Designing an antibody against a charged helical site on the TNT 1-94 Pol polyprotein

A surface crowded with glutamate, aspartate and lysine is comfortable in water, and a binder has to repay the cost of every charge it buries there. That is the problem posed by this site, mainly a helix and the loop leading into it, on the retrovirus-related Pol polyprotein from transposon TNT 1-94 of flowering plants (Mesangiospermae).

The target sequence, possibly a single domain of the polyprotein: MTTKFEIQKFDRTNSFTLWQVKMRAVLTQQGLQKALLGKEKMPDSLTAEQKEEIDDKALTAIQLCLSDEVLREVLDEKTAAGLWLKLESLYMTKSLTNKLYLKQGLFILRMAEGTSM

The starting antibody Fv: VH: EVQLQESGPSLVKPSQTLSLTCSVTGDLVSLNSWSWIRKFPGNKLEYMGYIMVSGRTFYHPSLKSRISITRDTSKNQYYLQLNSVTTEDTATYYCASNSYDVWGAGTTVTVSS VL: DIVLTQSPATLSVTPGDSVSLSCRASQSIKEHLHWYQQKSHESPRLLIKYAKDRLSGIPSRFSGSGSGTDFTLSINSVETEDFGMYFCQQLETLPTTFGGGTKLEIK

Predicted complex (target, then binder):
């Protein structure tokens, strides 16, 4: 690995879950992973400015690993933890729930066609 | 060795904009966070704000409506702009590193008609 | 904003005396307090970071102690070059704030 800090940007065409694992690894290599938990959960040994700097570095690292299209949807997020949770809200919870919902929807559609038509 | 040097006018008229420059040597402006602090007559120190590595800023709430901190990475400088000054802005202005272990020499600005 | 109250406002001493300077915070700042010395016509000089950690090059006669709300800077056997202003700074919350200072002067 010639660079441990470079990953493919998330662009909705690749796996969000795999991207998220790699993104967390990049943040961990840079000592920034605690920003994902929020500033209030960072160690008490850090000053307010140190917490802000860690959060800022994590936020910008995540942003650089998003396509322009994805970044535009989350550009208003002002903390690394907020950005991380927003991305999860948009892209994570849909994979399993959507599969179950789509299967239930197709089944309901078949039942409606059989009974009314 | 990191060194900071403030520059700008020593006299500014009320209602005008105060503009100061901090020149940085021995470090890259783009790779650290940098602060502005001022000291009023009577020895009161006030933190004004700072600029982060990303270019994002934090400003003291009492100054937020009239302060701007910016940088120029090609000149290795960062800047303070304070709008609509009054005589109460008369102070010695310092730039400082994010660890506060390095300060500029300070520049005294008088706001007077 | 967290208020730092430094006392006394002025300390008049003879070289060789030992002194203690107080900084009291309006709420807990843990150990996130810095101490500075500022002599006439100079910029502040960071002496102690994180309440007790003396910077490299600062004489061992300077020491810091305390946590929470009550902090002390001690100078054991004051020297003539020690006269000037001393400030504390809290770094627990933004905006970071400074105390009003203690003037250490020759008696």
């Amino acid at each position: 690995m010639t660079t441990k800090f470079e990953i493919q940007k998330f662009d909705r065409t690749n796996s969000f879950t795999l991207w998220q694992v790699k993104m967390r690894a990049v943040l961990t290599q840079q000592g920034l992973q605690k920003a994902l938990l929020g500033k209030e959960k960072m160690p008490d040994s850090l000053t307010a400015e140190q917490k802000e700097e860690i959060d800022d570095k994590a936020l910008t690292a995540i942003q650089l690993c998003l396509s322009d299209e994805v970044l535009r949807e989350v550009l208003d997020e002002k903390t690394a933890a907020g950005l991380w949770l927003k991305l999860e809200s948009l892209y994570m919870t849909k994979s399993l729930t959507n599969k179950l919902y789509l299967k239930q929807g197709l089944f309901i559609l078949r039942m409606a066609e059989g009974t009314s038509m | 060795e990191v060194q900071l040097q403030e520059s700008g006018p020593s006299l500014v008229k009320p209602s005008q904009t105060l503009s100061l420059t901090c020149s940085v040597t021995g470090d890259l402006v783009s790779l650290n966070s940098w602060s502005w602090i001022r000291k009023f007559p009577g020895n009161k120190l006030e933190y004004m704000g700072y600029i982060m590595v990303s270019g994002r800023t934090f400003y003291h709430p009492s100054l937020k409506s009239r302060i701007s901190i910016t940088r120029d990475t090609s000149k290795n400088q960062y800047y303070l702009q304070l709008n609509s000054v009054t005589t109460e802005d008369t102070a010695t202005y310092y730039c400082a590193s994010n660890s506060y272990d390095v300060w500029g020499a300070g520049t005294t600005v008088t706001v007077s008609s | 904003d967290i208020v730092l109250t430094q006392s006394p406002a002025t300390l008049s001493v003879t070289p060789g005396d030992s002194v203690s300077l107080s900084c009291r915070a309006s709420q807990s700042i843990k150990e996130h307090l810095h101490w500075y010395q500022q002599k006439s016509h100079e910029s502040p000089r960071l002496l102690i970071k994180y309440a007790k950690d003396r910077l490299s090059g600062i004489p061992s006669r300077f020491s810091g102690s305390g946590s929470g709300t009550d902090f002390t800077l001690s100078i054991n056997s004051v020297e003539t070059e020690d006269f000037g202003m001393y400030f504390c700074q809290q770094l627990e919350t933004l905006p970071t704030t400074f105390g009003g200072g203690t003037k250490l002067e020759i008696k």

All structures and outcomes here are computed predictions, untested by experiment. Numbering runs sequentially along each chain. Antibody residues are marked heavy or light, and unmarked residues belong to the target. Each step makes one or two swaps in the parent, the best design so far.

At the start, the light chain covers target D44 to A48, heavy Y47 and heavy Y100 hydrogen-bond to E49, and heavy CDR2 meets D56.

Versus the parent, the first step, heavy S54R/heavy F58Y, is predicted to bind about equally well. Heavy S54 hydrogen-bonds to D56, whereas the arginine lies against K57 and T60, where the lysine's like charge may offset the new packing. Neither ring at heavy 58 keeps steady contact with the target. The parent stays.

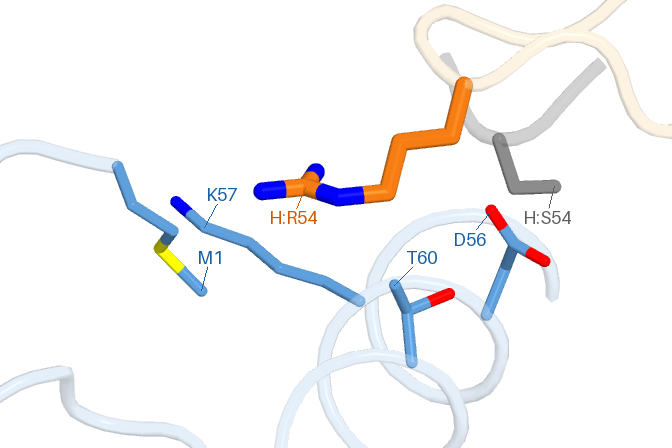
Heavy S54R, with the old side chain in gray, the new one in orange, and target D56, K57 and T60 in blue. Dashes in these pictures mark polar contacts in a single prediction; only those that persist from model to model count as bonds in the text.

The heavy L31S/light E92D variant, set against the parent, is a stronger binder in the prediction. Heavy 31 has no lasting contact before or after, and either acid at light 92 only grazes A48, so the contacts do not explain the gain. Both swaps are carried forward.

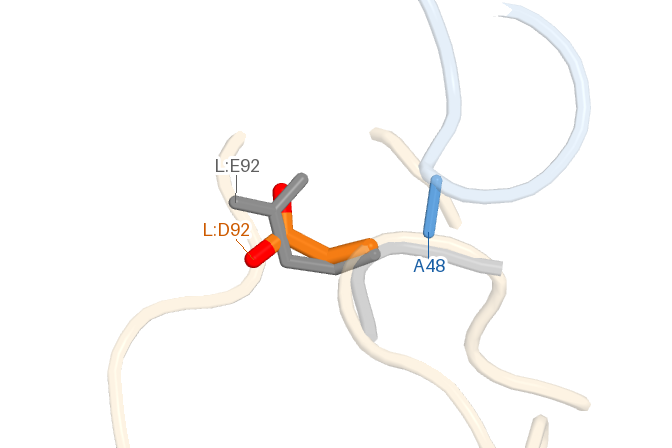
Light E92D beside target A48.

For light H32L, the predicted consequence for complex formation is a gain. The histidine, in CDR1, hydrogen-bonds to the D44 backbone and rests on T47. Leucine gives up that bond and rests on both L46 and T47, suggesting that a mid-sized aliphatic group suits this loop. The swap is kept.

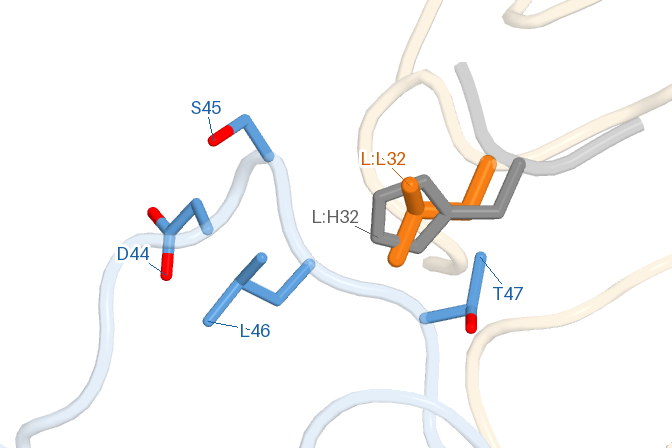
Light H32L with target D44, S45, L46 and T47.

Against this parent, heavy V53R/light L32R is predicted to bind far worse. Heavy 53 goes from grazing E53 to forming a salt bridge with it. Light R32 trades leucine's packing for a salt bridge to D44 and hydrogen bonds to the loop backbone. The arginines also approach K57 and K51, respectively, so repulsion and lost nonpolar contact may outweigh the new bonds. Both are dropped.

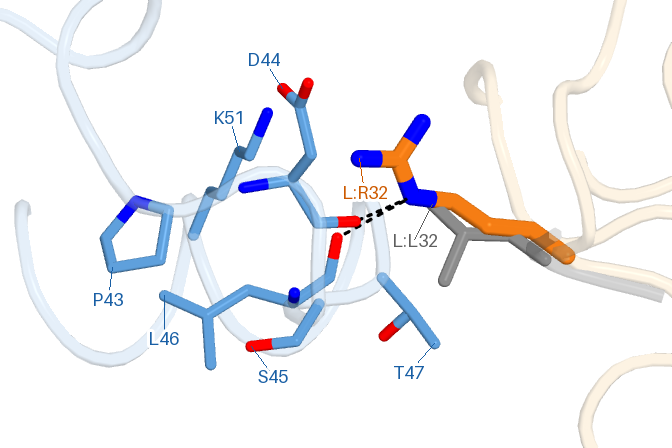
Light L32R with target D44, L46, T47 and K51.

The light T93L/light L94N variant is modelled as roughly equivalent to the parent. In CDR3, light 93 still brushes A48, and asparagine at light 94 sits against A48 as leucine does. Neither swap is kept.

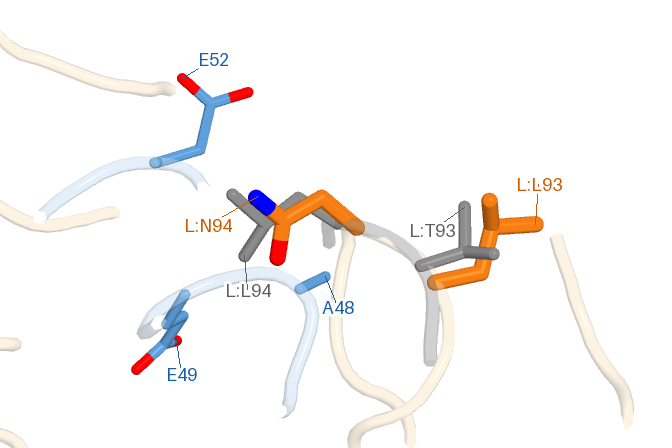
Light T93L/light L94N near target A48, E49 and E52.

With heavy S35G/light L32E, the computed effect on binding is a large loss. Heavy 35 gives up a faint touch on E49, and light E32 keeps T47 but loses L46. Elsewhere, heavy R56 reaches L59 and heavy N98 bonds to E53. A carboxylate replacing nonpolar contact is a plausible cause, though the glycine may contribute. The parent stands.

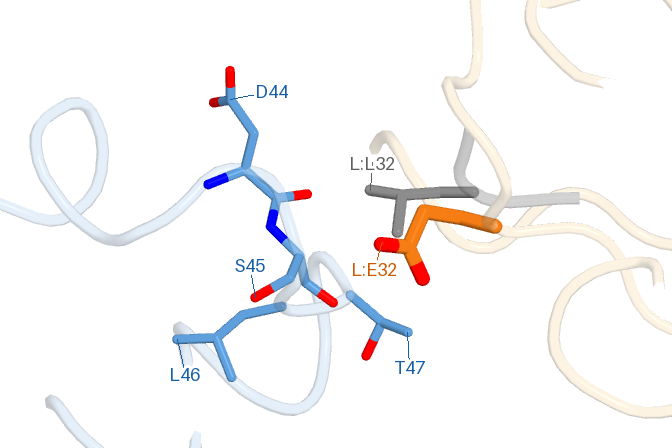
Light L32E beside the target loop from D44 to T47.

Compared with the parent, heavy S54N/light L91I is expected to bind far worse. In the parent, heavy S54 bonds to D56, while light L91 leans on T47 and shares a backbone hydrogen bond with A48. The variant cannot be placed reliably on the target, leaving no new contacts to interpret, and it is discarded.

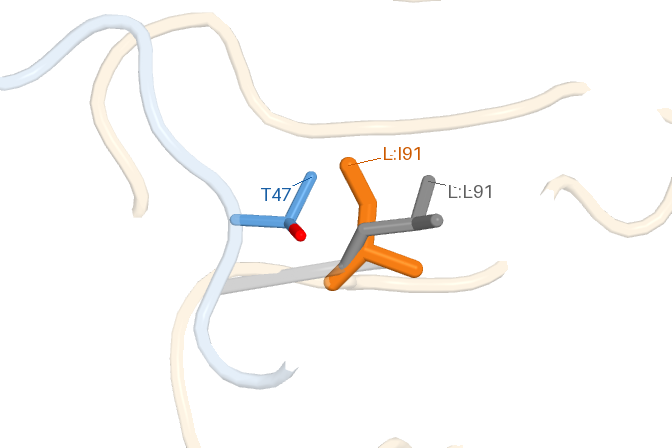
Light L91I with target T47.

The heavy Y50K/light L91P variant is a far weaker predicted binder than the parent. Heavy Y50 lies against E49, but lysine only skims E49 and E52. Proline retains the contacts of light 91. Heavy CDR2 gains bonds to D55 and D56, yet heavy Y47 loses its bond to E49, light L32 leaves L46, and light Y50 leaves T47. This suggests a less favorable seating of the whole antibody. Neither swap is retained.

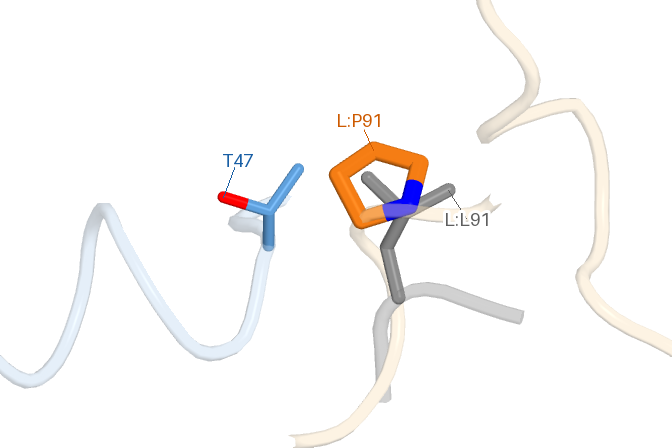
Light L91P with target T47.

For heavy V53R/heavy N98F, the prediction is essentially no difference in binding. In CDR3, heavy N98 hardly reaches E49, whereas phenylalanine spreads over target E49, Q50 and E53. Heavy 53 exchanges slight contact with E53 for a positive charge near K57. The effects may cancel, and the parent stays.

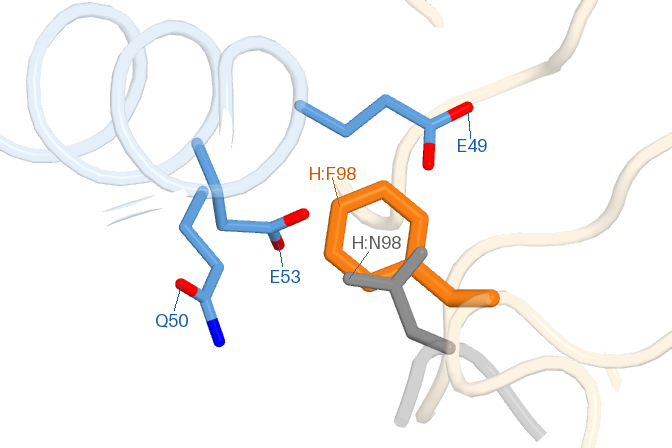
Heavy N98F with target E49, Q50 and E53.

Versus the parent, light K30W/light L32F is predicted to bind far worse. The original side chains cover D44, L46 and T47, but the variant yields no trustworthy arrangement of the complex. Two aromatic rings may crowd this loop, although there are no contacts to confirm it. Both are dropped.

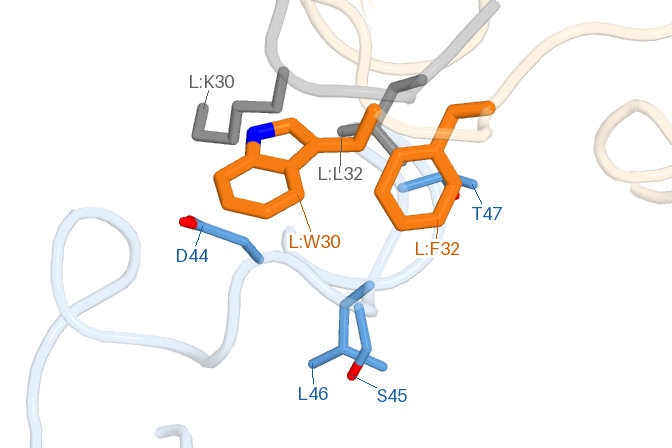
Light K30W/light L32F with target D44 through T47.

The heavy S35T/heavy R56S variant, set against the parent, is computed to be a comparable binder. Heavy 35 still just reaches E49, and serine at heavy 56 replaces the salt bridge to D56 with a hydrogen bond. A neutral donor appears adequate in this setting, but the parent is unchanged.

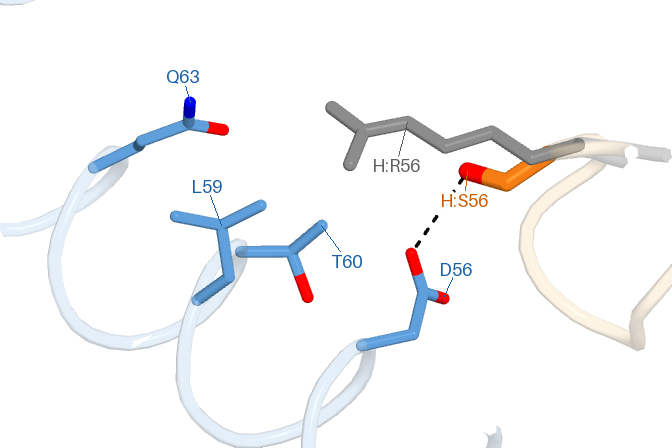
Heavy R56S with target D56, L59 and T60.

The modelled consequence of heavy V53Y/light Y50Q is little change in binding. Heavy 53 moves from the edge of E53 to lie on K57 and bond to its backbone. Light 50 surrenders packing on T47 and a hydrogen bond to target Q50, bonding instead to the S45 backbone. The trade looks even, and neither swap is adopted.

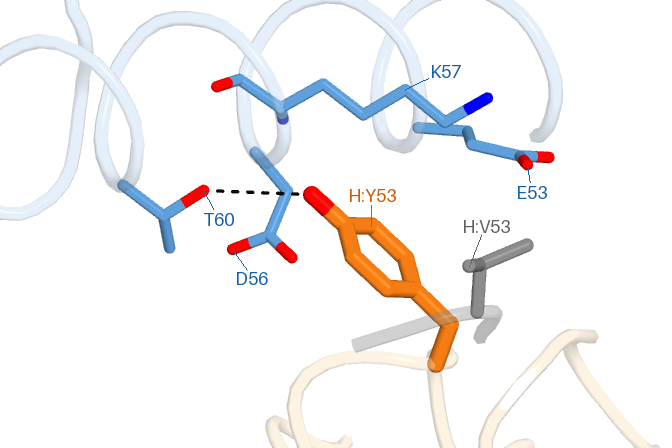
Heavy V53Y with target E53, D56, K57 and T60.

Relative to the parent, light L91F/light D92N is expected to bind worse. Phenylalanine preserves the T47 packing and the backbone bond to A48, and light 92 remains marginal to A48. The contacts leave the loss unexplained, with added bulk and lost charge both candidates. The parent stays.

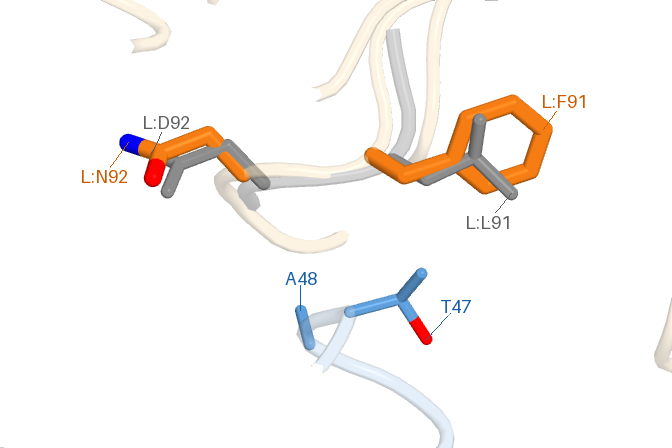
Light L91F/light D92N with target T47 and A48.

The light L32N variant is predicted to be a far weaker binder than the parent. Asparagine keeps contact with T47 but loses L46. Because it is close to leucine in size and is the only swap, the result points to a need for nonpolar character here. Leucine is retained.

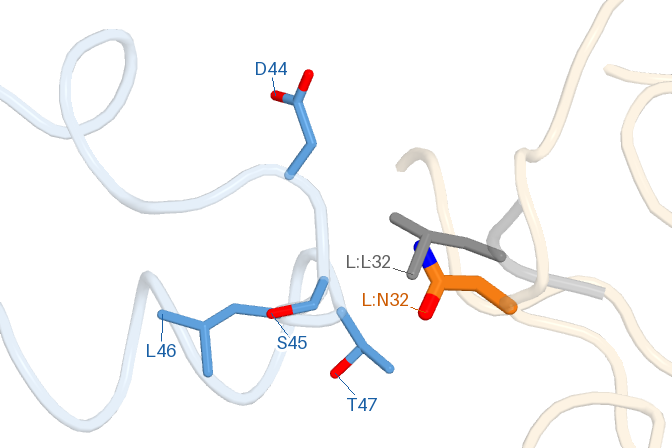
Light L32N with target D44, S45, L46 and T47.

For heavy N32K/heavy S54R, the computed consequence for complex formation is a gain. Heavy 32 has no steady contact in either form. Heavy 54 again leaves D56 for K57 and T60, despite the nearby like charge, and this time heavy R56 adds a salt bridge to E52. Extra positive charge may suit the acidic helix, but heavy S54R brings no gain in its earlier pairing, so neither swap earns the credit alone. Both are carried forward.

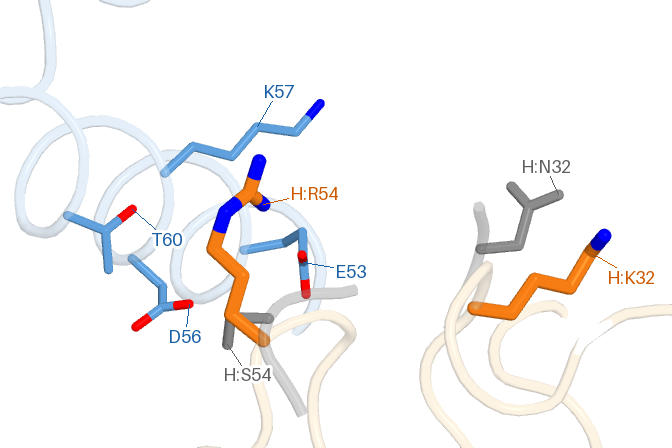
Heavy N32K/heavy S54R with target E53, D56, K57 and T60.

Versus this parent, heavy M52S is predicted to bind worse. Methionine lies across E52 and D56, while serine scarcely reaches E53 and D56, and heavy S33 loses its hydrogen bond to E53. Shedding contacts without forming replacements probably accounts for the loss, even though heavy R54 no longer has its charge near K57. The swap is dropped.

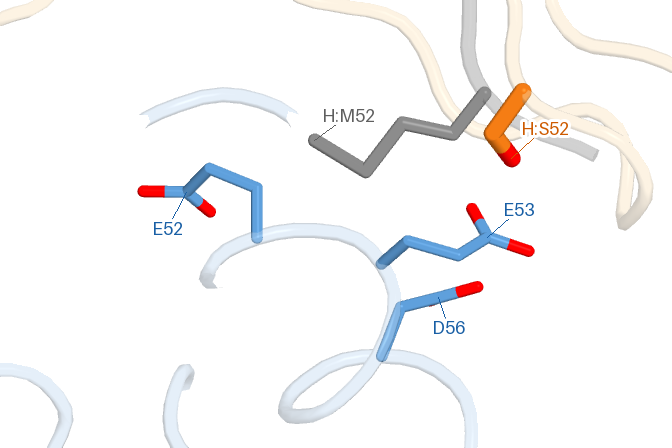
Heavy M52S with target E52, E53 and D56.

The heavy S33T/light L91F variant is modelled as a far weaker binder than the parent. Heavy 33 still bonds to E53, and light 91 still holds T47 and A48. Shifts around heavy CDR2, including E53 packing passing from heavy V53 to heavy M52, offer no clear explanation. A second loss involving light F91 casts suspicion on the ring without isolating it. Neither swap is kept.

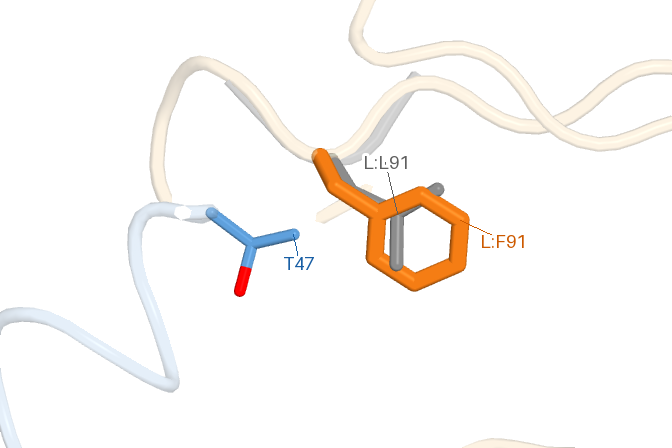
Light L91F with target T47.

With heavy M52G/light T96I, the predicted effect on binding is a gain. Glycine abandons methionine's packing on E52 and D56 and only grazes E53, while light 96 stays at the fringe of E49. Heavy V53 loses its packing on E53, but heavy Y47 now presses on E49, and heavy Y50 adds contact with E52 and a hydrogen bond to E53. Removing the side chain may let the helix settle against these tyrosines, though the isoleucine could also contribute. Both are kept.

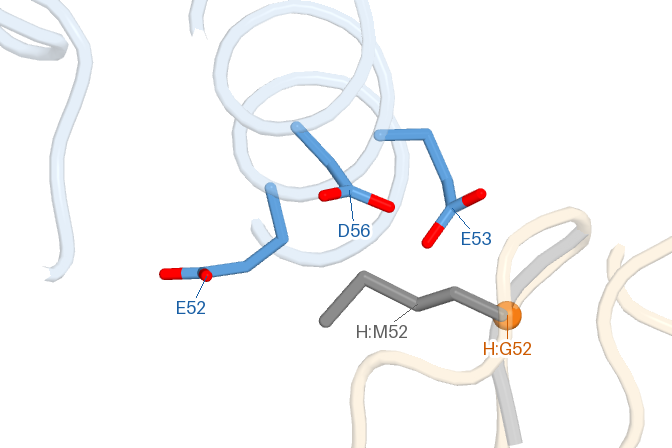
Heavy M52G with target E52, E53 and D56.

The best design overall combines heavy L31S/N32K/M52G/S54R with light H32L/E92D/T96I. It is predicted to bind far better than the start, and its interface is modelled with confidence.

Its sequence: VH: EVQLQESGPSLVKPSQTLSLTCSVTGDLVSSKSWSWIRKFPGNKLEYMGYIGVRGRTFYHPSLKSRISITRDTSKNQYYLQLNSVTTEDTATYYCASNSYDVWGAGTTVTVSS VL: DIVLTQSPATLSVTPGDSVSLSCRASQSIKELLHWYQQKSHESPRLLIKYAKDRLSGIPSRFSGSGSGTDFTLSINSVETEDFGMYFCQQLDTLPITFGGGTKLEIK

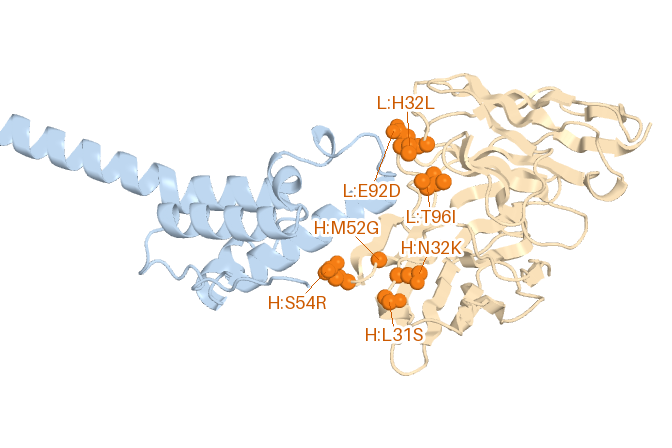
The final complex, with the target in pale blue, the antibody in pale orange, and side chains that differ from the start as orange spheres.

At the target's loop, the predictions favor mid-sized aliphatic side chains. The clearest case is leucine at light 32, covering L46 and T47. Histidine and asparagine do worse there, as does every pair placing a charge or phenylalanine at that position. Leucine is also the safest choice at light 91, against T47 and A48, since isoleucine, proline and phenylalanine all appear in losing pairs.

Along the helix, the favored design surrounds E49 with tyrosines at heavy 47, 50 and 100, which offer both packing surface and hydrogen bonds. Heavy R54 lies across D56, K57 and T60, and heavy R56 pairs with E52, D55 and D56, although serine is tolerated there in an earlier parent. At heavy 52, glycine together with light I96 is preferred, and serine is best avoided. New salt bridges alone do not ensure better predicted binding, particularly when they bring an arginine close to K51 or K57 and sacrifice nonpolar contact with the loop.